Designing a nanobody against XoxI

The target is XoxI, from Nocardiaceae: MSVKMTINESKRYSVSAEQIWKLCGAPGEIENWLPAVEKSWMEGDVRYAELAGGAGQARERVTEHDDAGHYYVYDYLDGPLVLKSFSSRFAVVPTADGGSEILWTAEFAADDESEGTELAGAVTGMYQGGLENIADVLGSVQS

The starting nanobody, numbered sequentially along its chain: EVQLVESGGGVVQPGGSLRLSCVASRISFIIPNMAWYRQTPGNQRDWLATILRGNLAFYADSVKGRFTVSRDNAKNTVYLQMNSLRPEDTALYYCRDPKTGYWGQGTLVTVSS

Co-folded model of the target and the binder:
């Protein structure tokens, strides 16, 4: 019996949505800010990501990419994690104070709740690490 | 362990220009991202600019249009070109490797008439 897992991560930034999108909006350049990815590139609409520490390669198909709307949507094709029916959306929205917020959501199917929870934890950790690293790249650092 | 060394600070009149350098040493690889910050006494360090390995650059609103960051990967060096300097640009300027969190020692810029 399969279960549906959801991931819903977000973070606010003091820089504009346009600046966040300049860093994040090209899916094949995710190596610039996601620590889990050592190297990334596009072949057509498919993103290849070589994971850090020799953990393997993930392939993801970008199904929507809207630069004006500051979002893209992608499906997981294969990789080291066995993620079934995986879809994810990466979006940036402006906030009222001139800053921005990233909304990074995903869903997937798992064979049971225990496996689903473990896989969701791995994806969540990767997303959280990326969102925190963006703040370091576009810098507000207290010394 | 990487070592970051800033240079190029000095005293300049308002409206003047300076070019700062940040050299990364004690490593055999090119640092992917490098950032510039500045600090005035009693205040937190302020982010100014970041440049990626592929020369894509990002700027704080306070310096956009006046400061330009660039890099020379063969020298593992990042530059900050500062134009149209103002008295409020007086600060200690640091470079930082965002990935490791290492800071340089800083270089002082003083803008006064």
């Amino acid at each position: 019996m399969s279960v549906k897992m959801t991931i819903n991560e977000s973070k606010r930034y003091s820089v504009s949505a346009e600046q966040i999108w300049k860093l994040c909006g090209a899916p094949g350049e995710i190596e610039n800010w996601l620590p889990a990815v050592e190297k990334s590139w596009m072949e057509g609409d498919v993103r290849y990501a070589e994971l850090a520490g020799g953990a393997g390669q993930a392939r993801e198909r970008v199904t929507e990419h809207d630069d004006a709307g500051h979002y893209y949507v992608y499906d997981y094709l294969d990789g080291p994690l066995v993620l079934k029916s995986f879809s994810s959306r990466f979006a940036v929205v402006p906030t009222a104070d001139g800053g921005s917020e990233i909304l990074w959501t995903a869903e997937f199917a798992a064979d049971d709740e225990s496996e689903g929870t473990e896989l969701a934890g791995a994806v969540t950790g990767m997303y959280q690490g990326g969102l925190e690293n963006i703040a370091d790249v576009l810098g507000s650092v207290q010394s | 362990e990487v070592q970051l060394v800033e240079s190029g600070g000095g005293v300049v009149q308002p409206g003047g220009s300076l070019r700062l350098s940040c050299v990364a040493s004690r490593i055999s690889f090119i640092i992917p991202n490098m950032a510039w910050y500045r600090q005035t006494p009693g205040n937190q360090r302020d982010w100014l600019a970041t440049i990626l390995r592929g020369n894509l650059a990002f700027y704080a609103d306070s310096v956009k249009g006046r400061f330009t960051v660039s890099r020379d990967n063969a020298k593992n060096t990042v530059y900050l070109q500062m134009n149209s300097l103002r008295p409020e640009d007086t600060a200690l300027y640091y470079c930082r490797d965002p990935k490791t969190g290492y800071w340089g020692q800083g270089t002082l810029v003083t803008v006064s008439s």

Every structure and outcome described here is a computed prediction, not a measurement.

Design 1. The first swaps are L52D/F58Y/P98I. In the binder's CDR2, L52 rests against target N32, and F58 against target K22, L23 and L138. In CDR3, P98 meets target D136 and V137. The design scores far below the starting nanobody, which remains the baseline. No reliable binding pose emerges. Making two hydrophobic contacts more polar may be costly, but the three swaps cannot be judged separately.

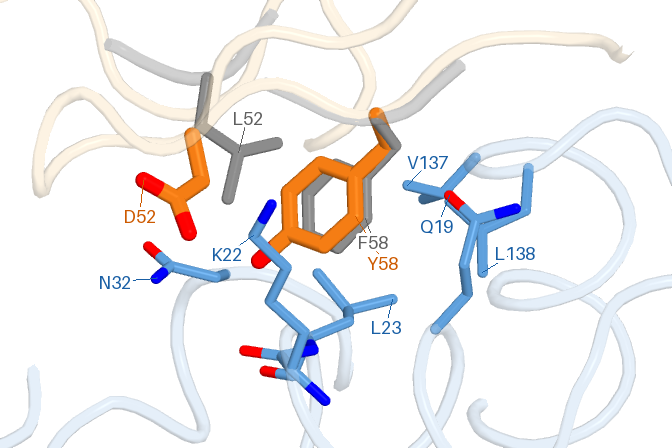
Binder swaps F58Y and L52D, with old side chains in gray, new ones in orange, and target Q19, K22, L23, N32, V137 and L138 in blue. These views use one predicted model apiece and draw its polar contacts as dashes; only those that persist from model to model count as bonds in the text.

Design 2. F58Y/Y59R changes two CDR2 neighbours: F58, which lies against target K22, L23 and L138, and Y59, whose backbone hydrogen-bonds to target Q19. The pair ranks far lower than the baseline, and its placement on the target is uncertain. Arginine could in principle keep a backbone bond, so suspicion falls on the new hydroxyl near the target's leucines, though neither swap is isolated.

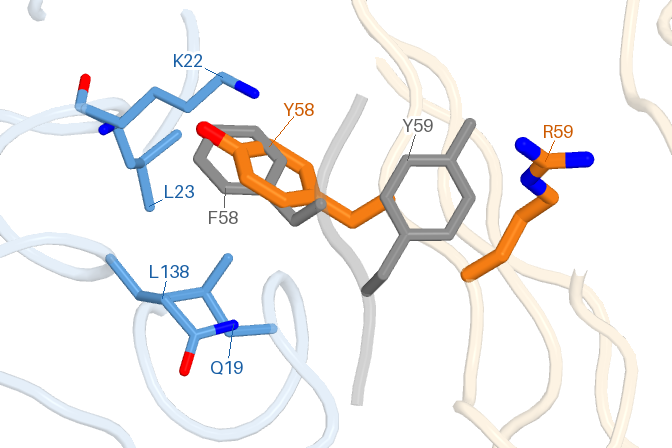
Binder swaps F58Y and Y59R beside target Q19, K22, L23 and L138.

Design 3. L56Y/F58Y/P98A replaces L56 and F58, which both touch target K22, and P98, which sits on target D136 and V137. This too scores far below the baseline, with no dependable pose. F58Y is common to all three designs so far, suggesting that its site prefers a wholly nonpolar ring, but it has always come with other swaps.

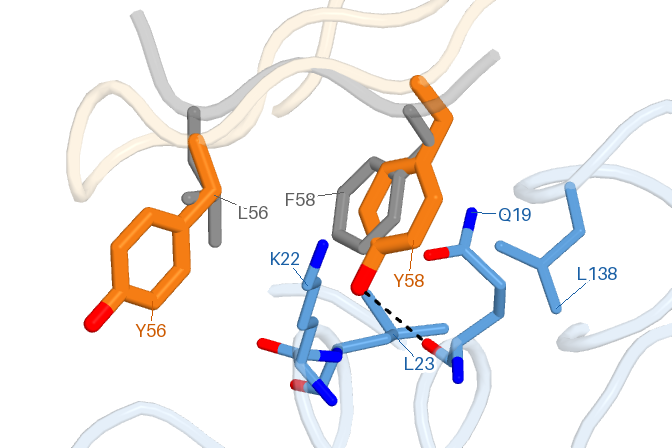
Binder swaps F58Y and L56Y near target Q19, K22, L23 and L138.

Design 4. T50P replaces a CDR2 threonine that touches target V137 and hydrogen-bonds to its backbone. The result ranks far lower than the baseline and cannot be placed with confidence. Proline has no hydrogen-bond donor and restricts the backbone, so it may both remove the bond and distort the start of CDR2.

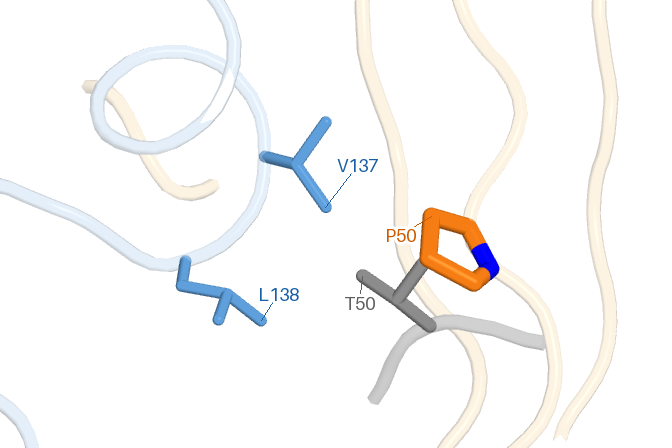
The binder's T50P swap with target V137 and L138.

Design 5. L52F puts an aromatic ring in place of the CDR2 leucine that contacts target N32. It scores far below the baseline, and the prediction settles on no clear pose. Both side chains are hydrophobic, so size or shape is the likely problem.

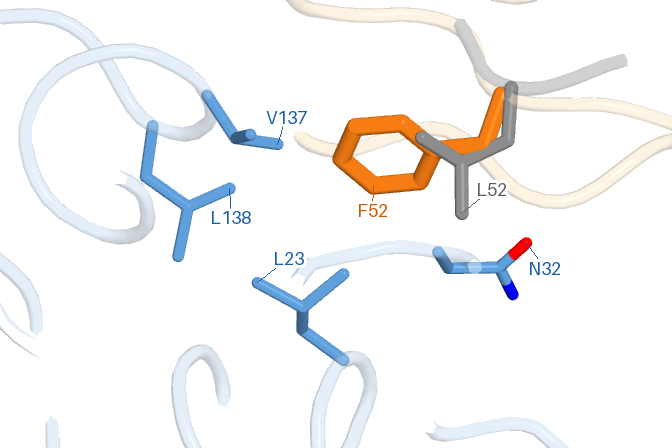
The L52F variant laid onto the baseline's pose, with target L23, N32, V137 and L138.

Design 6. R96P exchanges the CDR3 arginine that forms a salt bridge with target D136. Against the baseline it ranks far lower, leaving no trustworthy complex to inspect. The missing charge, a backbone strained by proline, or both could be responsible.

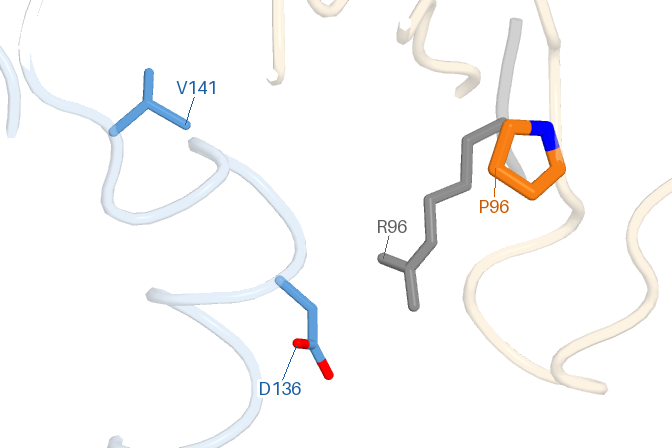
The binder's R96P swap with target D136 and V141.

Design 7. A57Q lengthens a CDR2 residue whose backbone hydrogen-bonds to target K22. It scores about level with the baseline and is not kept. Q57 makes the same bond, while binder Y37 gains a hydrogen bond to the backbone of target D136 and binder L52 reaches target L23. The swap is probably tolerated because position 57 engages the target through its main chain.

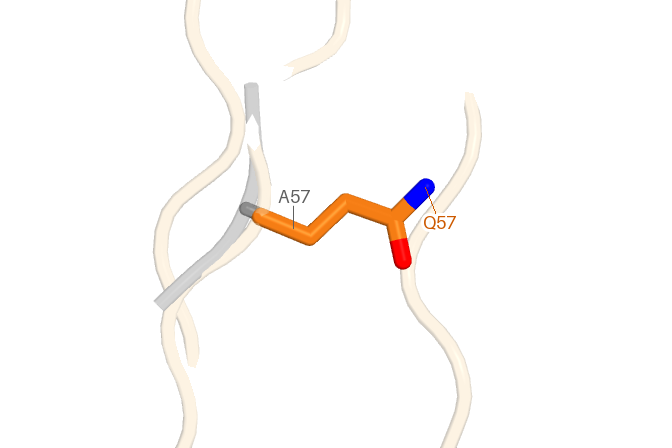
The binder's A57Q swap, with no target residue near enough to draw.

Design 8. L56K gives a positive charge to the CDR2 position where leucine leans on target K22. The design scores above the baseline and takes its place. K56 hydrogen-bonds to the backbone of target K22 and forms a salt bridge with target E29, and binder L52 adds contact with target L23. Lysine probably suits this spot because its long chain delivers an amine to polar partners that leucine cannot use.

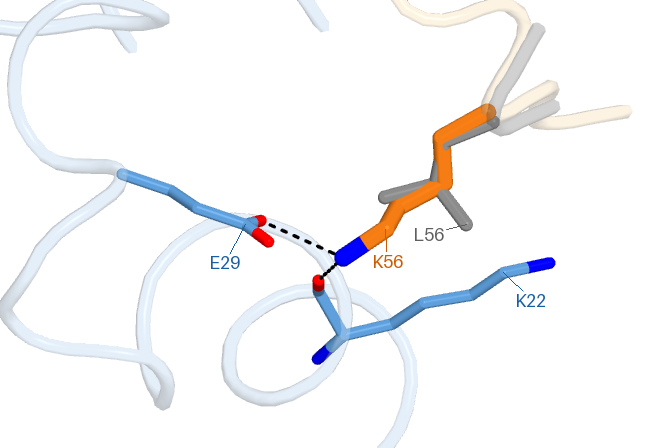
The binder's L56K swap with target K22 and E29.

Design 9. K56L/F58L/G101N restores leucine where K56 bonds to target K22 and E29, replaces the F58 ring lying on target K22, L23 and L138, and changes a CDR3 glycine with no lasting target contact. It ranks far lower than the baseline and has no convincing pose. Since the starting nanobody could be placed with L56, that loss more likely reflects the smaller side chain at 58 or an altered CDR3 backbone.

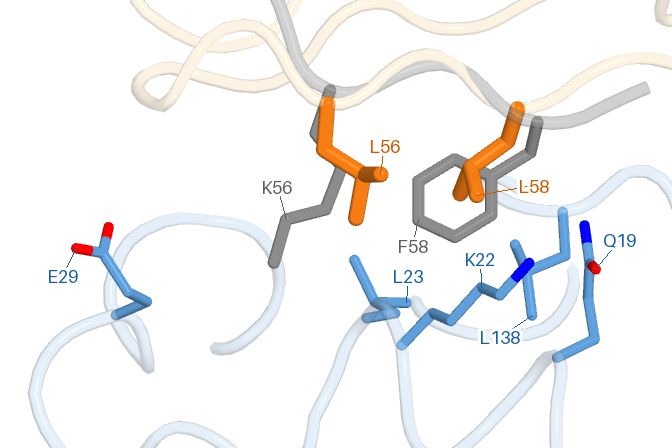
Binder swaps F58L and K56L with target Q19, K22, L23, E29 and L138.

Design 10. I31L/A57T combines a swap at CDR1's I31, which has no persistent target contact, with one at A57, whose backbone bonds to target K22. The pair ranks higher, and both join K56 in the baseline. T57 retains the bond and L31 still makes no regular contact, so the contacts do not explain the gain.

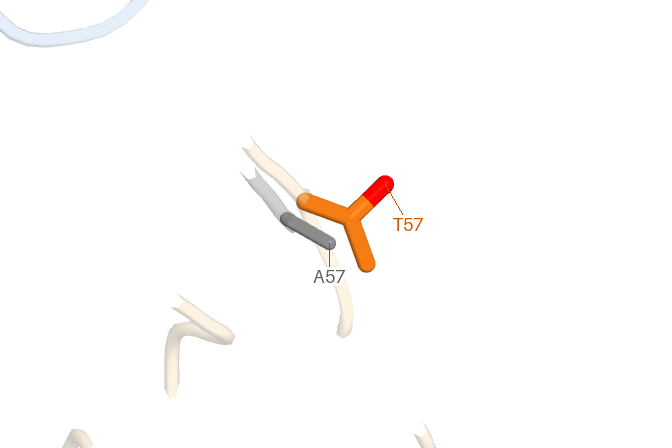
The binder's A57T swap, with no target residue within drawing range.

Design 11. The swaps are R53K/G54K/P98I. In the baseline's CDR2, R53 forms a salt bridge with target E31 and G54 has no stable partner, while CDR3's P98 touches target D136 and V137. The design scores above the baseline, and all three swaps carry forward. The bridge to E31 passes to K54, K53 disengages, and I98 covers the same residues as the proline. Position 54 may present the charge better, or isoleucine may fit the target helix more closely, but the credit cannot be divided.

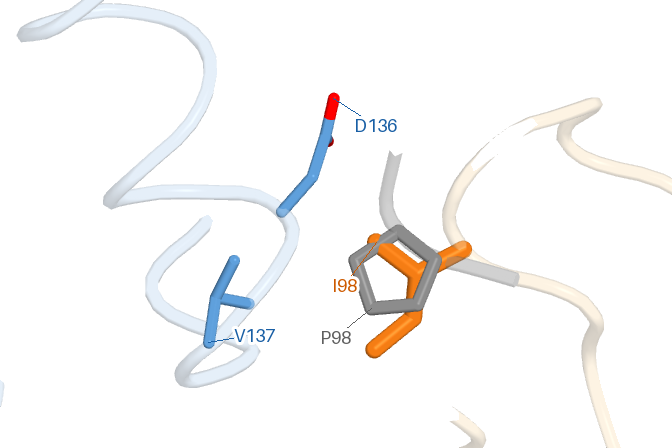
The binder's P98I swap with target D136 and V137.

Design 12. S28G/L52A shortens a CDR1 serine with no consistent target contact and the leucine now resting on target L23 and N32. It scores far below the baseline. A52 only grazes N32. Binder K54 loses its bridge to target E31, while binder K53 leans on E31 and bonds through its backbone to target N32. Lost packing at 52 is the likelier cause, although S28G could also loosen CDR1.

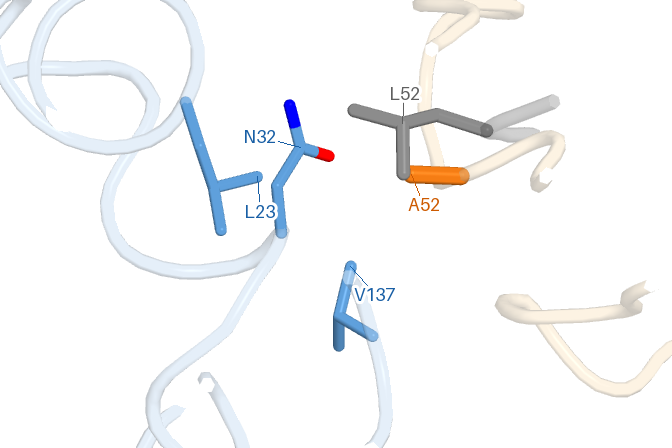
The binder's L52A swap with target L23, N32 and V137.

Design 13. T50F/L52A/N55G alters three CDR2 residues: T50, bonded to target V137; L52, against target L23 and N32; and N55, with no sustained contact. The combination ranks far lower than the baseline. F50 meets target L23 and V137 without the hydrogen bond, A52 scarcely reaches N32, and the nanobody shifts. Binder Y37 now bonds to the backbone of target V137, and binder Q44 touches target S140 and Q142. Meanwhile binder W47, T57 and F58 lose target G139, K22 and L138, respectively. Added bulk at 50 apparently cannot replace what is removed at 52.

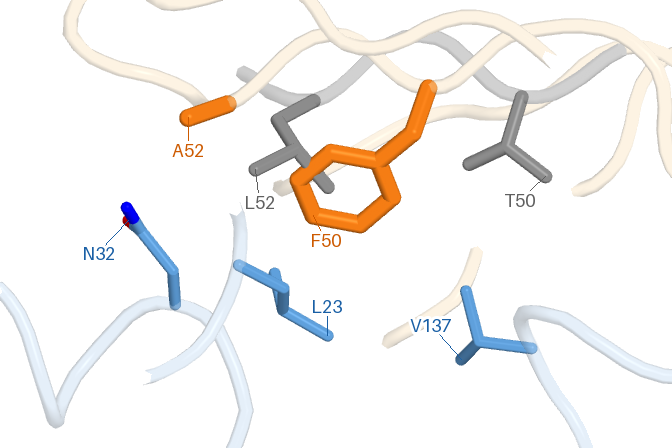
Binder swaps T50F and L52A with target L23, N32 and V137.

Design 14. I30R/T50F/L52A again replaces the binder's contacts with target V137, L23 and N32, this time alongside CDR1's I30, which has no fixed target partner. The design scores far below the baseline, and its pose is unresolved. A similar result with a different third swap points toward the shared T50F/L52A pair.

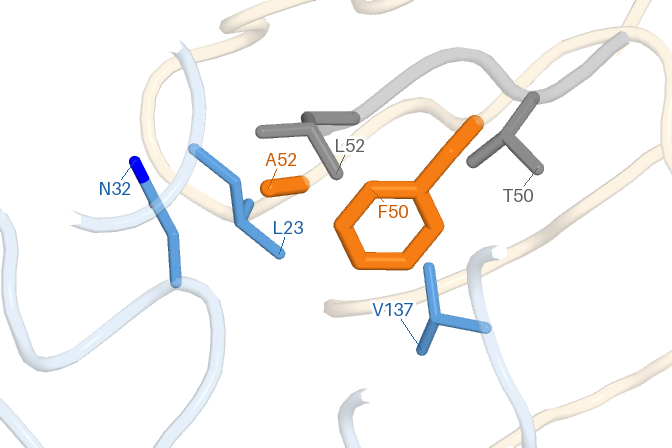
Target L23, N32 and V137 around the binder's T50F and L52A swaps.

Design 15. L52N/K56Y/T57G changes three CDR2 contacts: L52 with target L23 and N32, K56 with target K22 and E29, and T57's backbone with K22. It ranks far lower than the baseline. N52 and Y56 merely brush those partners, while G57 keeps the backbone bond. The bridge to target E31 moves from binder K54 to K53, and binder N33 picks up target V137. Losing both the leucine's packing and the lysine's polar bonds plausibly explains the drop.

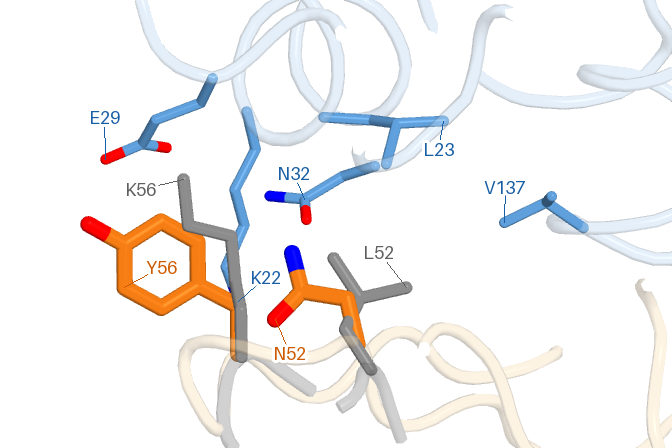
Binder swaps K56Y and L52N with target K22, L23, E29, N32 and V137.

Design 16. L52A/F58V puts smaller side chains where L52 meets target L23 and N32 and where F58 meets target K22, L23 and L138. The result scores far below the baseline, with no reliable docking arrangement. Trimming both probably leaves too little hydrophobic surface to cover target L23.

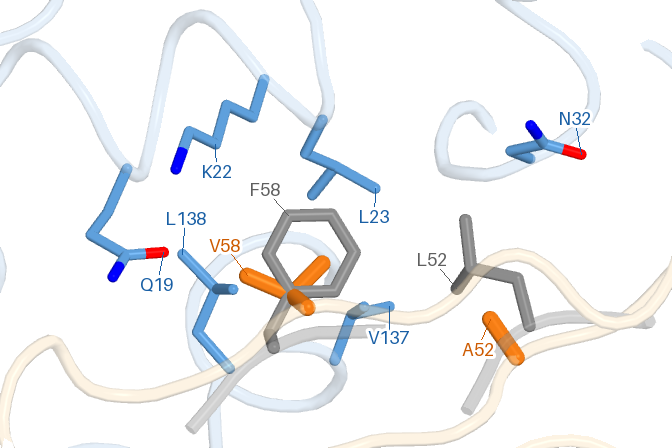
Binder swaps F58V and L52A with target Q19, K22, L23, N32, V137 and L138.

The best overall is design 11, carrying I31L/R53K/G54K/L56K/A57T/P98I. It ranks far higher than the starting nanobody, and its interface is predicted with moderate confidence.

Its sequence: EVQLVESGGGVVQPGGSLRLSCVASRISFILPNMAWYRQTPGNQRDWLATILKKNKTFYADSVKGRFTVSRDNAKNTVYLQMNSLRPEDTALYYCRDIKTGYWGQGTLVTVSS

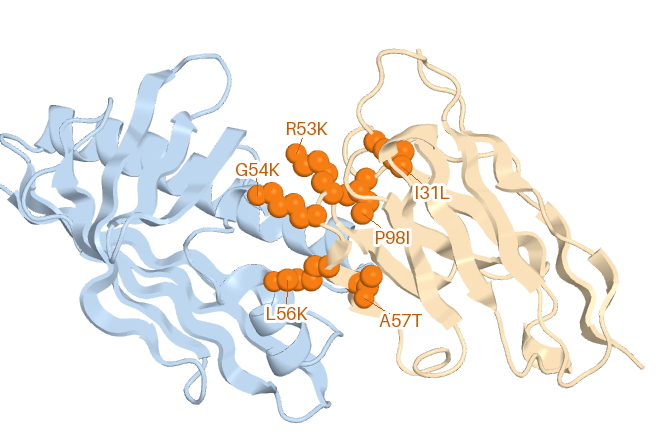
The whole final complex, with the target pale blue, the binder pale orange, and side chains that differ from the start as orange spheres.

Against XoxI, the predictions favor an interface carried mainly by CDR2, with closely fitted side chains at its centre. These are threonine at 50 to bond to target V137, leucine at 52 against target L23 and N32, and phenylalanine at 58 against target K22, L23 and L138. Beside them, they favor positive charges facing the target's glutamates: K56 for E29, the only gain traced to a single swap, and K54 for E31.

Binder positions 57 and 59 bond through their backbones to target K22 and Q19, and 57 accepts alanine, glutamine or threonine. Outside CDR2, binder N33 bonds to the backbone of target N32, framework W47 covers target L138 and G139, and a nonpolar residue at 98 lies on target D136 and V137.

The predictions disfavor proline at binder positions 50 and 96, although R96's salt bridge is not among the final contacts, and they disfavor phenylalanine at 52. On evidence from combined swaps only, they also argue against a small or polar residue at 52, phenylalanine at 50, tyrosine at 56, and tyrosine, leucine or valine at 58.